A helical minibinder on ribosomal protein uL10

The binder covers a long, mostly hydrophobic helical face of its target, the Chlamydiota large ribosomal subunit protein uL10, along with a small neighboring patch rich in loops. Every structure and binding effect described here comes from computer prediction, not a laboratory test.

The target: MRQEKQLLLNEIKEKINGSKALVLAQYRSLEPNVSADLRANLEQTGAELEVVKKRILLKAAESAGITLNTFDMQGHIAVVFASQDPIPATKVIYKFCQDNEKNVEVVGGCFEGEICSAADVKQISQLPGKEEMQAQFLSVLEAPMAQMLSVVQSLLTSVMYCLDNKSQQENS

The starting binder, 64 residues long: SEYMEQMAAFKEALRIGNENRRLNEEVEAKAAEEGEVPAKLKMLLINLETIIELTKLFHKYFLQ

Structure prediction before any mutation:
Amino acid sequence: MRQEKQLLLNEIKEKINGSKALVLAQYRSLEPNVSADLRANLEQTGAELEVVKKRILLKAAESAGITLNTFDMQGHIAVVFASQDPIPATKVIYKFCQDNEKNVEVVGGCFEGEICSAADVKQISQLPGKEEMQAQFLSVLEAPMAQMLSVVQSLLTSVMYCLDNKSQQENS
Amino acid sequence: SEYMEQMAAFKEALRIGNENRRLNEEVEAKAAEEGEVPAKLKMLLINLETIIELTKLFHKYFLQ
């Protein structure tokens, strides 16, 4: 194996070991500006994109203790390395695959050491990220707060009306 | 994992919110029998208890 392939292998192995999740997508070709947009969006989620040949990826994964040869992959594979919250990164790559279904297709992934099929990746892409969960949780809290305020206003209005009626009776 | 605990807490929050809605609807349905003021006081207590429960849940799992 040439020295440059060994350096690439070591690089991919290190990224696999440093990540919480991997998303694998079959890669055909992308225009440079579209590819740059994908890389930028993934970097905002704390993830990194690398396009590698299947053989290099399989060897790097095997040396890192992960068996990826169960996936039907050919040629070049786009690998998303998620080091933080894997949910946002998975959403970005899955939406990108939907928009570019001719050129990129999700084949599977590995989430926290567990091998996941393409269907599993789809389900993971539909989960809320940490920030989305917090927003939805606070939205659930909003309803009882609004209801309580409405009840207080109704009670206050009712008391004011009763006091006004009593004052009019005493004057007449 | 931390994510799984937060997801479980979020699902519990949804359950609490749905129960709160059900209880408010039940009290409103009985307002003609129990009187308007007693019904409104029950709703105040129900919603206050829900707010306290959700706030504790959020603090435990999302602010620490």
């Amino acid at each position: 194996m040439r020295q440059e392939k060994q350096l690439l292998l070591n690089e991919i192995k290190e990224k696999i070991n440093g990540s919480k999740a991997l998303v694998l997508a079959q890669y055909r070709s992308l225009e440079p500006n579209v590819s740059a947009d994908l890389r930028a969006n993934l970097e905002q989620t704390g993830a990194e994109l690398e396009v590698v040949k299947k053989r290099i990826l399989l060897k790097a994964a095997e040396s890192a203790g992960i068996t990826l040869n169960t996936f039907d992959m050919q040629g070049h594979i786009a690998v998303v390395f998620a080091s933080q919250d894997p949910i946002p990164a998975t959403k970005v790559i899955y939406k990108f695959c939907q928009d570019n279904e001719k050129n990129v297709e999700v084949v599977g992934g590995c989430f926290e050491g567990e091998i996941c099929s393409a269907a599993d990746v789809k389900q993971i892409s539909q989960l809320p990220g940490k920030e989305e969960m917090q927003a939805q949780f606070l939205s659930v809290l909003e309803a009882p707060m609004a209801q309580m305020l409405s009840v207080v206003q109704s009670l206050l209005t009712s008391v004011m009306y009763c006091l006004d009626n009593k004052s009019q009776q005493e004057n007449s | 994992s931390e994510y799984m605990e937060q997801m479980a807490a979020f699902k519990e929050a949804l359950r609490i919110g749905n129960e709160n809605r059900r209880l408010n609807e039940e009290v409103e349905a009985k307002a003609a029998e129990e009187g308007e003021v007693p019904a409104k006081l029950k709703m105040l207590l129900i919603n206050l208890e829900t707010i306290i429960e959700l706030t504790k849940l959020f603090h435990k799992y999302f602010l620490q």

The binder's second helix lies along the target from Gln134 to Leu155, while its first helix reaches the target's Ile87, Pro128, Met133 and Phe137. Each candidate is made from, and compared with, the best design so far, called the incumbent. Edits are always to the binder.

1. Do N47T and L54V cost us any predicted binding? Yes, a great deal. In the incumbent, Asn47 lies against the target's Pro144, Gln147 and Met148, and Leu54 against Phe137, Val140 and Leu141. Both replacements branch close to the backbone and may suit these helical sites poorly, but the candidate yields no reliable complex to inspect.

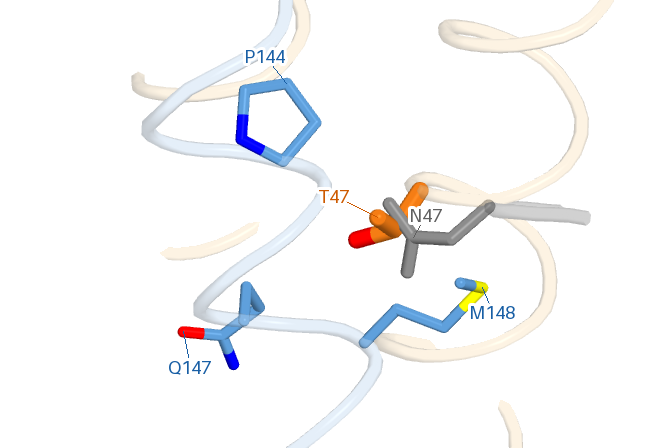
N47T beside Pro144, Gln147 and Met148, with the old side chain gray, the new one orange and target residues blue. The close-ups each come from a single predicted structure, whose polar contacts are dashed; the text counts only contacts that most of the models share.

2. Would M7F with L44I hurt the binder's modelled grip? No, it would improve it, and this candidate becomes the incumbent. Phe7 keeps methionine's contacts with the target's Pro128 and Met133. Ile44 holds on to Met148 and adds Val151 and Val152, although the binder's Phe10 loses Phe137. Fuller hydrophobic packing is a plausible reason, but neither edit is tested alone.

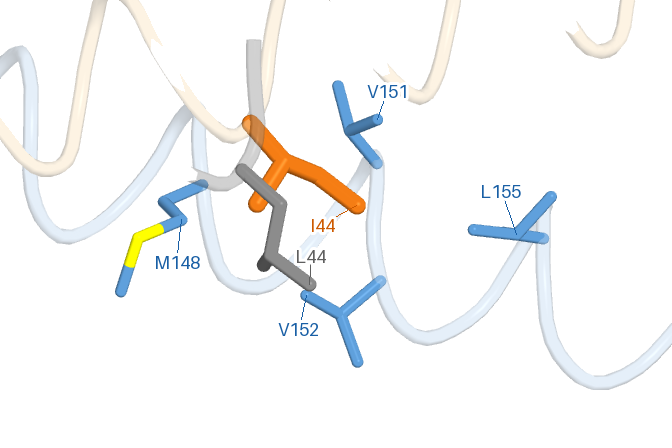
L44I among the target's Met148, Val151, Val152 and Leu155.

3. Plainly put, are N20A and I51V predicted to help or harm? Neither, really, so the incumbent stays. Binder Asn20 only grazes the target's Pro144, and alanine makes no lasting contact. Val51 gives up Met148 but keeps Leu141, Pro144 and Met145, which suggests that a slightly smaller hydrophobic side chain still fills the important part of this site.

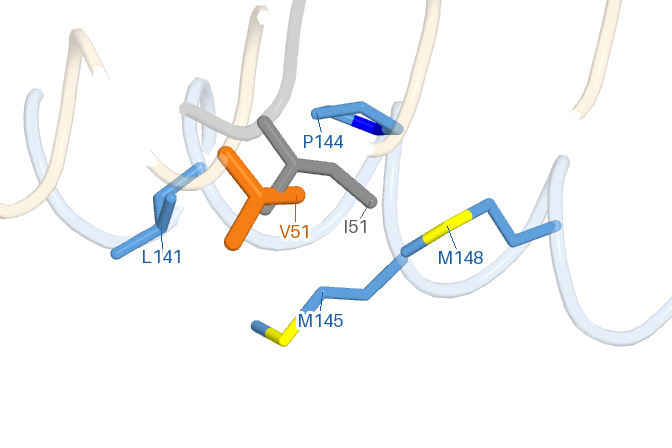
I51V with the target's Leu141, Pro144, Met145 and Met148.

4. Can S1Y, I44M and F58M be regarded as beneficial in the prediction? No, they are highly detrimental. The incumbent's Ser1 hydrogen-bonds to the target's Glu112, Ile44 covers Met148, Val151 and Val152, and Phe58 meets Gln134, Phe137 and Leu138. Flexible methionines may fill those sites less snugly, though no dependable binding arrangement emerges to show it.

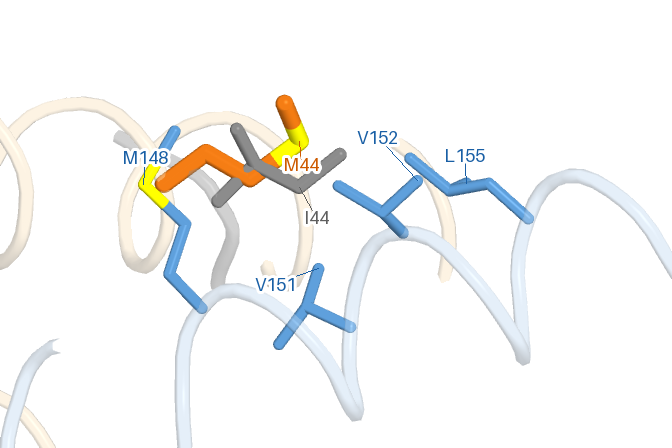
I44M near the target's Met148, Val151, Val152 and Leu155.

5. Is the candidate with A9S, M43F and L54Q predicted to be the better binder? No, far worse, and its placement on the target is uncertain. Binder Ala9 only skims the target's Phe137, while Met43 rests on Gln147 and Val151. L54Q is a natural suspect, since it offers a polar amide to the greasy Phe137, Val140 and Leu141.

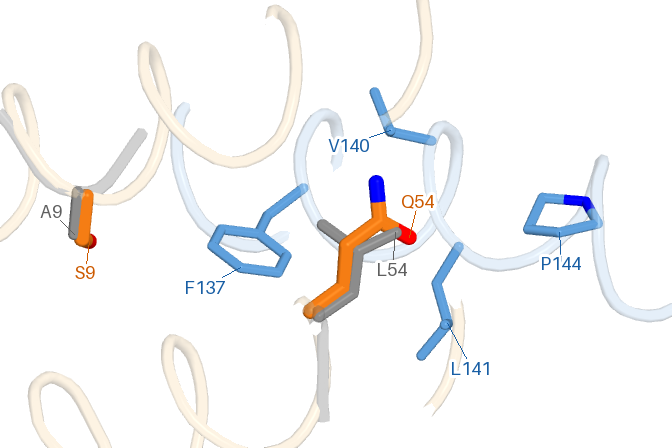
L54Q and A9S laid onto the earlier design's pose, with the target's Phe137, Val140, Leu141 and Pro144.

6. If the incumbent acquired E2W and L54W, which way would predicted binding move? Sharply downward. Binder Glu2 has only a glancing contact with the target's Lys130, whereas Leu54 sits within the hydrophobic interface. Tryptophan may be too bulky there, although the model settles on no trustworthy complex.

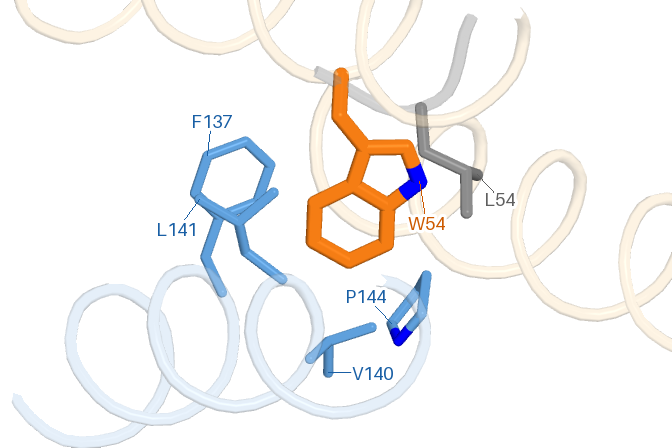
L54W beside the target's Phe137, Val140, Leu141 and Pro144.

7. Do E2D, M4F and K40H come at a cost in computed binding? No, binding gains, and all three carry forward. Where Met4 had no stable contact, Phe4 meets the target's Phe111 and Glu112. The binder's Tyr3 adds Pro86 and a hydrogen bond from its backbone to Glu112. These gains may outweigh two apparent drawbacks: Asp2 sits against the similarly charged Glu112, and His40, though still on Val151 and Leu155, lacks lysine's hydrogen bonds to Ser154 and Ser158.

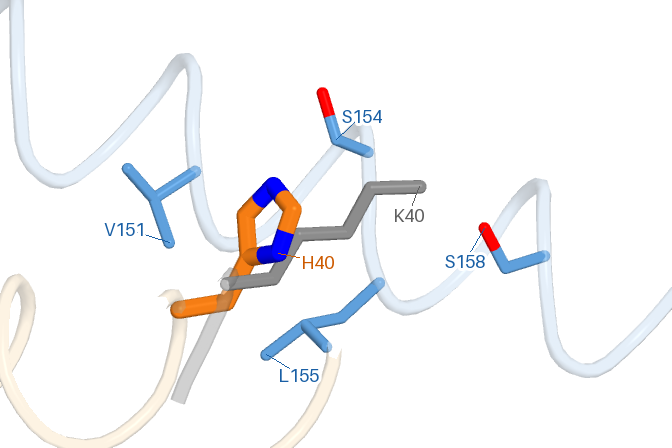
K40H with the target's Val151, Ser154, Leu155 and Ser158.

8. Would N47Q with F58V weaken the predicted grip? Yes, severely, leaving no credible bound structure. Glutamine lengthens a side chain that already reaches the target's Pro144 and Gln147, while valine removes the ring that covers Phe137 and Leu138. Crowding at one site or a gap at the other could be responsible.

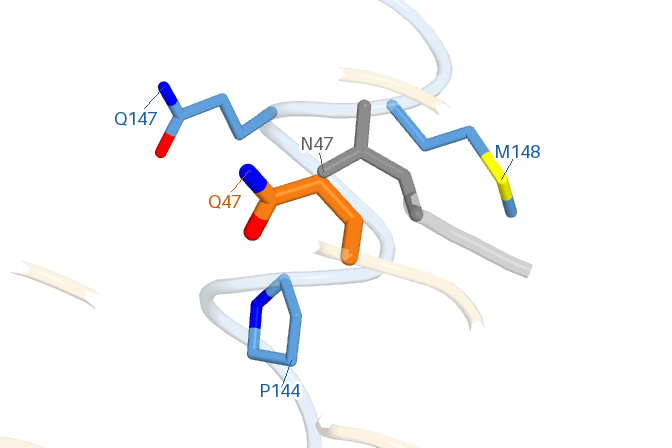
N47Q near the target's Pro144, Gln147 and Met148.

9. Simply put, do K11Q and V27A help or harm modelled binding? They help, and the incumbent now includes both. These positions lie in the binder's first helix, and neither touches the target consistently before or after, so contacts do not explain the gain. Alanine favors helices more than valine does, making an effect on the binder's own fold conceivable.

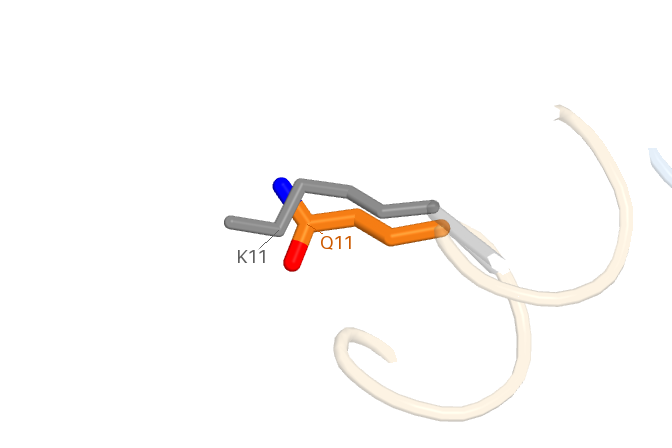
K11Q, with no target residue close enough to be drawn.

10. Can D2Y, F4K and I51E be expected to benefit engagement of the target? No, they are strongly detrimental. Tyr2 removes the charge repulsion with the target's Glu112 and hydrogen-bonds to it through the backbone, while Lys4 trades Phe111 and Glu112 for a salt bridge with Glu114. Glu51, however, loses Pro144 and Met148 and places a charge against Leu141 and Met145. That probably costs more than the new polar contacts repay.

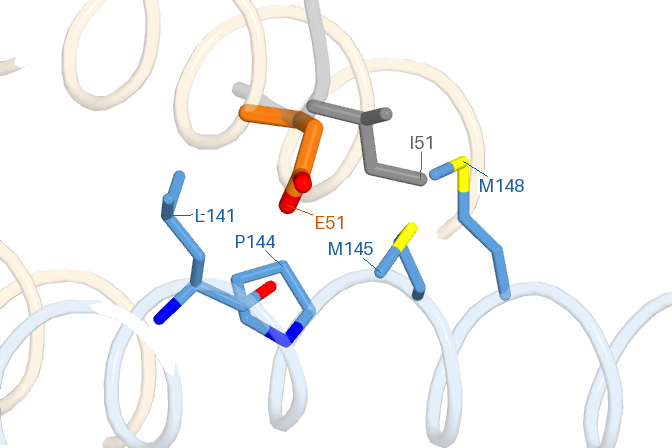
I51E among the target's Leu141, Pro144, Met145 and Met148.

11. Is the Y3S, F10L and N20Q candidate predicted to bind better? No, much worse. The incumbent's Tyr3 nestles among the target's Pro86, Ile87, Leu127, Gly129, Lys130 and Met133, and hydrogen-bonds to the backbone of Pro128. Ser3 manages only Ile87 and a hydrogen bond to Asp85. Leu10 adds Phe137 and Gln20 settles on Pro144, but these seem poor compensation for vacating the tyrosine's pocket.

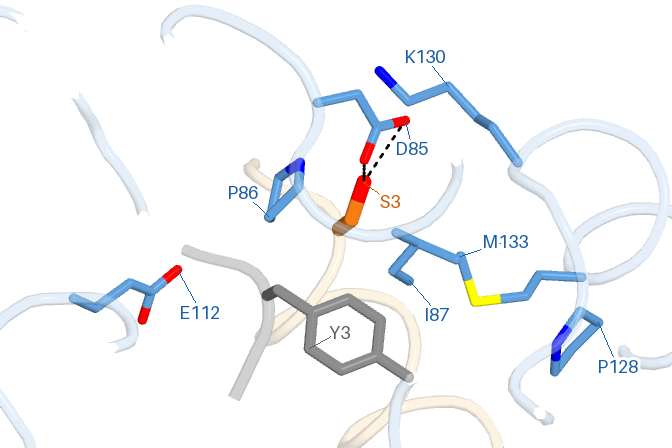
Y3S with the target's Asp85, Ile87, Pro128 and Met133.

12. Suppose the incumbent gains Y3F and N24L: where does computed binding go? Far downward, with no convincing complex. Phenylalanine lacks the hydroxyl that presumably lets Tyr3 bond to the target's Pro128 backbone. Binder Asn24 merely brushes Gln147, but leucine there could also disturb the fold, so the cause remains open.

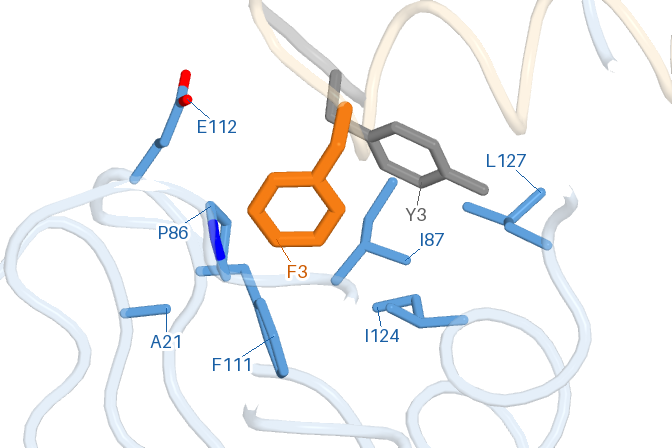
Y3F near the target's Pro86, Ile87, Phe111, Glu112 and Leu127.

13. Is there a predicted price for N47L and I51L? Yes, binding declines. Leu47 touches the target's Pro144, Gln147 and Met148 just as asparagine does, but Leu51 keeps Pro144 and Met145 while losing Leu141 and Met148. Since valine is tolerated at 51, branching near the backbone may matter more there than size, though N47L could contribute.

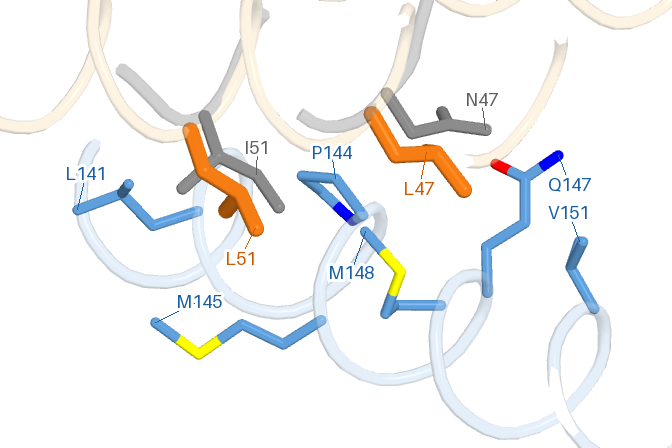
I51L and N47L along the target's Leu141, Pro144, Met145, Gln147 and Met148.

14. Would F10G and F58L loosen the modelled hold on the target? Yes, they would weaken it. Gly10 abandons the target's Met133 and Gln136 and scarcely reaches Phe137. Leu58 retains Phe137 but drops Gln134 and Leu138. Removing both rings probably leaves this end of the interface underfilled, and glycine may also destabilize the first helix.

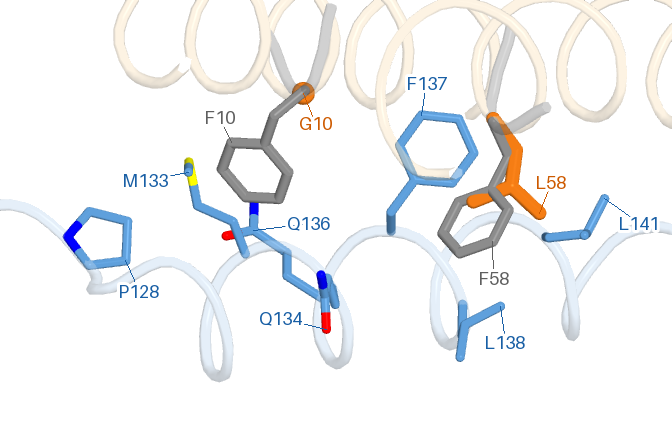
F58L and F10G around the target's Met133, Gln134, Gln136, Phe137 and Leu138.

15. In plain terms, should we expect help or harm from A9D and I44F? Considerable harm. Asp9, like alanine, hardly meets the target's Phe137. Phe44 keeps Met148 and Val152 but loses Val151, and along the same helix Val37, Ile51 and Leu54 lose the target's Leu155, Leu141 and Phe137, respectively. The large ring may be propping the helix away.

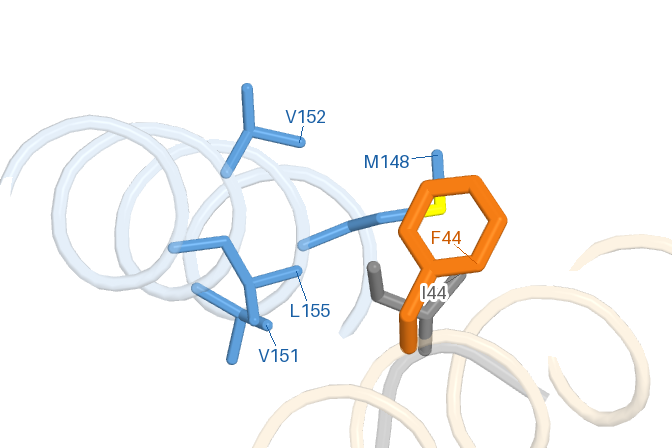
I44F against the target's Met148, Val151, Val152 and Leu155.

16. Do Y3W, I44F and L48V count as beneficial in the model? No, they are very detrimental. Trp3 still reaches the target's Ile87, Leu127, Lys130 and Met133, but loses Pro86, Gly129 and the hydrogen bond to Pro128. Phe44 again misses Val151, and the shorter Val48 all but leaves Met148. The fit appears to suffer at both ends of the interface.

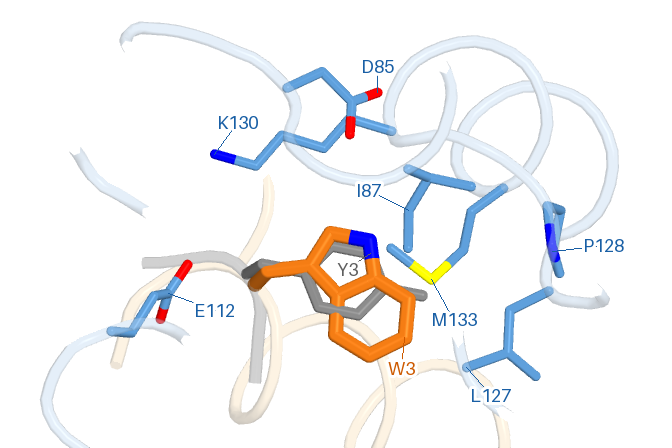
Y3W with the target's Ile87, Leu127, Pro128, Lys130 and Met133.

17. Is the candidate carrying L48M and L57M the better predicted binder? No, it is comparable, and the incumbent stands. Binder Met48 takes over leucine's contact with the target's Met148, and Met57 does likewise with Phe137, although Ile44 loses Met148. These positions seem content with another hydrophobic side chain of similar size.

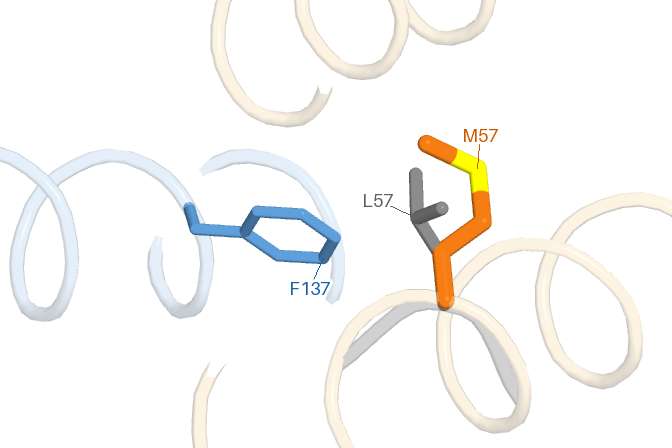
L57M beside the target's Phe137.

18. With Y3F, F10A and L14M added, in which direction would predicted binding move? Steeply downward. Phe3 retains the target's Pro86, Ile87, Leu127 and Met133, but loses Gly129, Lys130 and the Pro128 hydrogen bond. Ala10 gives up firm contact with Met133 and Gln136, and Met14, like leucine, only skirts Val140. The missing hydroxyl is again a suspect, alongside the lost ring at 10.

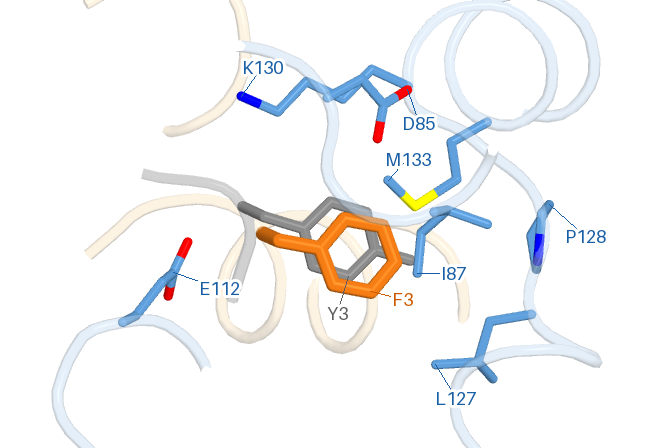
Y3F among the target's Ile87, Leu127, Pro128, Lys130 and Met133.

19. Do Y3L and L54A cost anything in expected binding? Yes, much of it is lost. Leu3 keeps the target's Ile87 but shifts toward Phe111 and Glu112, and the binder's Phe7 comes away from Pro128 and Met133. Ala54 retains Leu141 but no longer reaches Phe137 or Val140. Both helices appear less well seated.

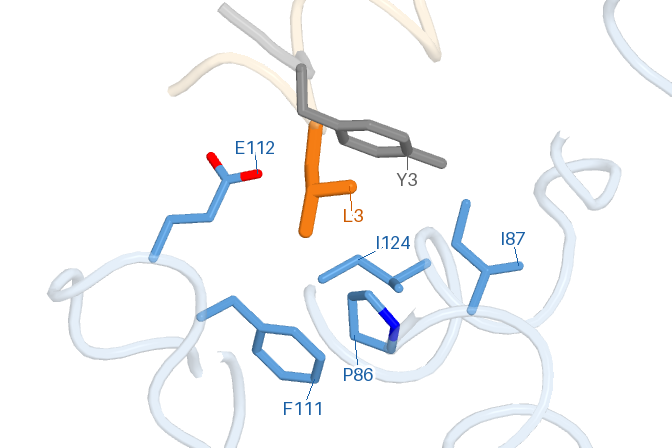
Y3L, with the old binder laid onto the new pose, near the target's Pro86, Ile87, Phe111 and Glu112.

The best design overall is candidate 9, which carries E2D, M4F, M7F, K11Q, V27A, K40H and L44I. It is predicted to bind far better than the starting design, with a confidently modelled interface.

Its sequence: SDYFEQFAAFQEALRIGNENRRLNEEAEAKAAEEGEVPAHLKMILINLETIIELTKLFHKYFLQ

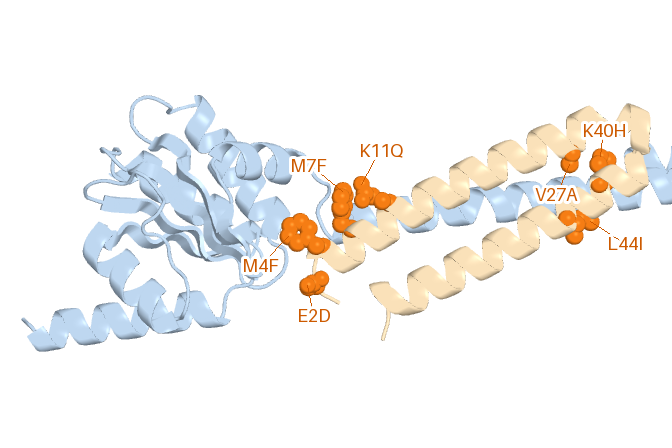
The final complex, with the target pale blue, the binder pale orange and side chains that differ from the start as orange spheres.

So what does this target want? Because edits always come in groups, the lessons for single positions are inferences. At the loop patch, the predictions favor tyrosine at binder position 3, filling the pocket between the target's Ile87 and Met133 and bonding to the Pro128 backbone. Every candidate that replaces it fares far worse. Phenylalanines at 4, 7 and 10 accompany it, covering the target's Phe111, Pro128 and Met133.

Along the target's helix, the predictions favor hydrophobic side chains of the right shape: isoleucine at binder position 44 against Met148, Val151 and Val152, isoleucine or valine at 51 against Leu141, Pro144 and Met145, leucine at 54, and phenylalanine at 58, the last two both on Phe137. Asparagine is best kept at 47, while 48 and 57 accept leucine or methionine. The things to avoid are charged or polar groups at 51 and 54, bulky rings at 44 and 54, and smaller side chains at 10, 54 and 58. New polar contacts at the rim are not predicted to make up for a poorly packed core.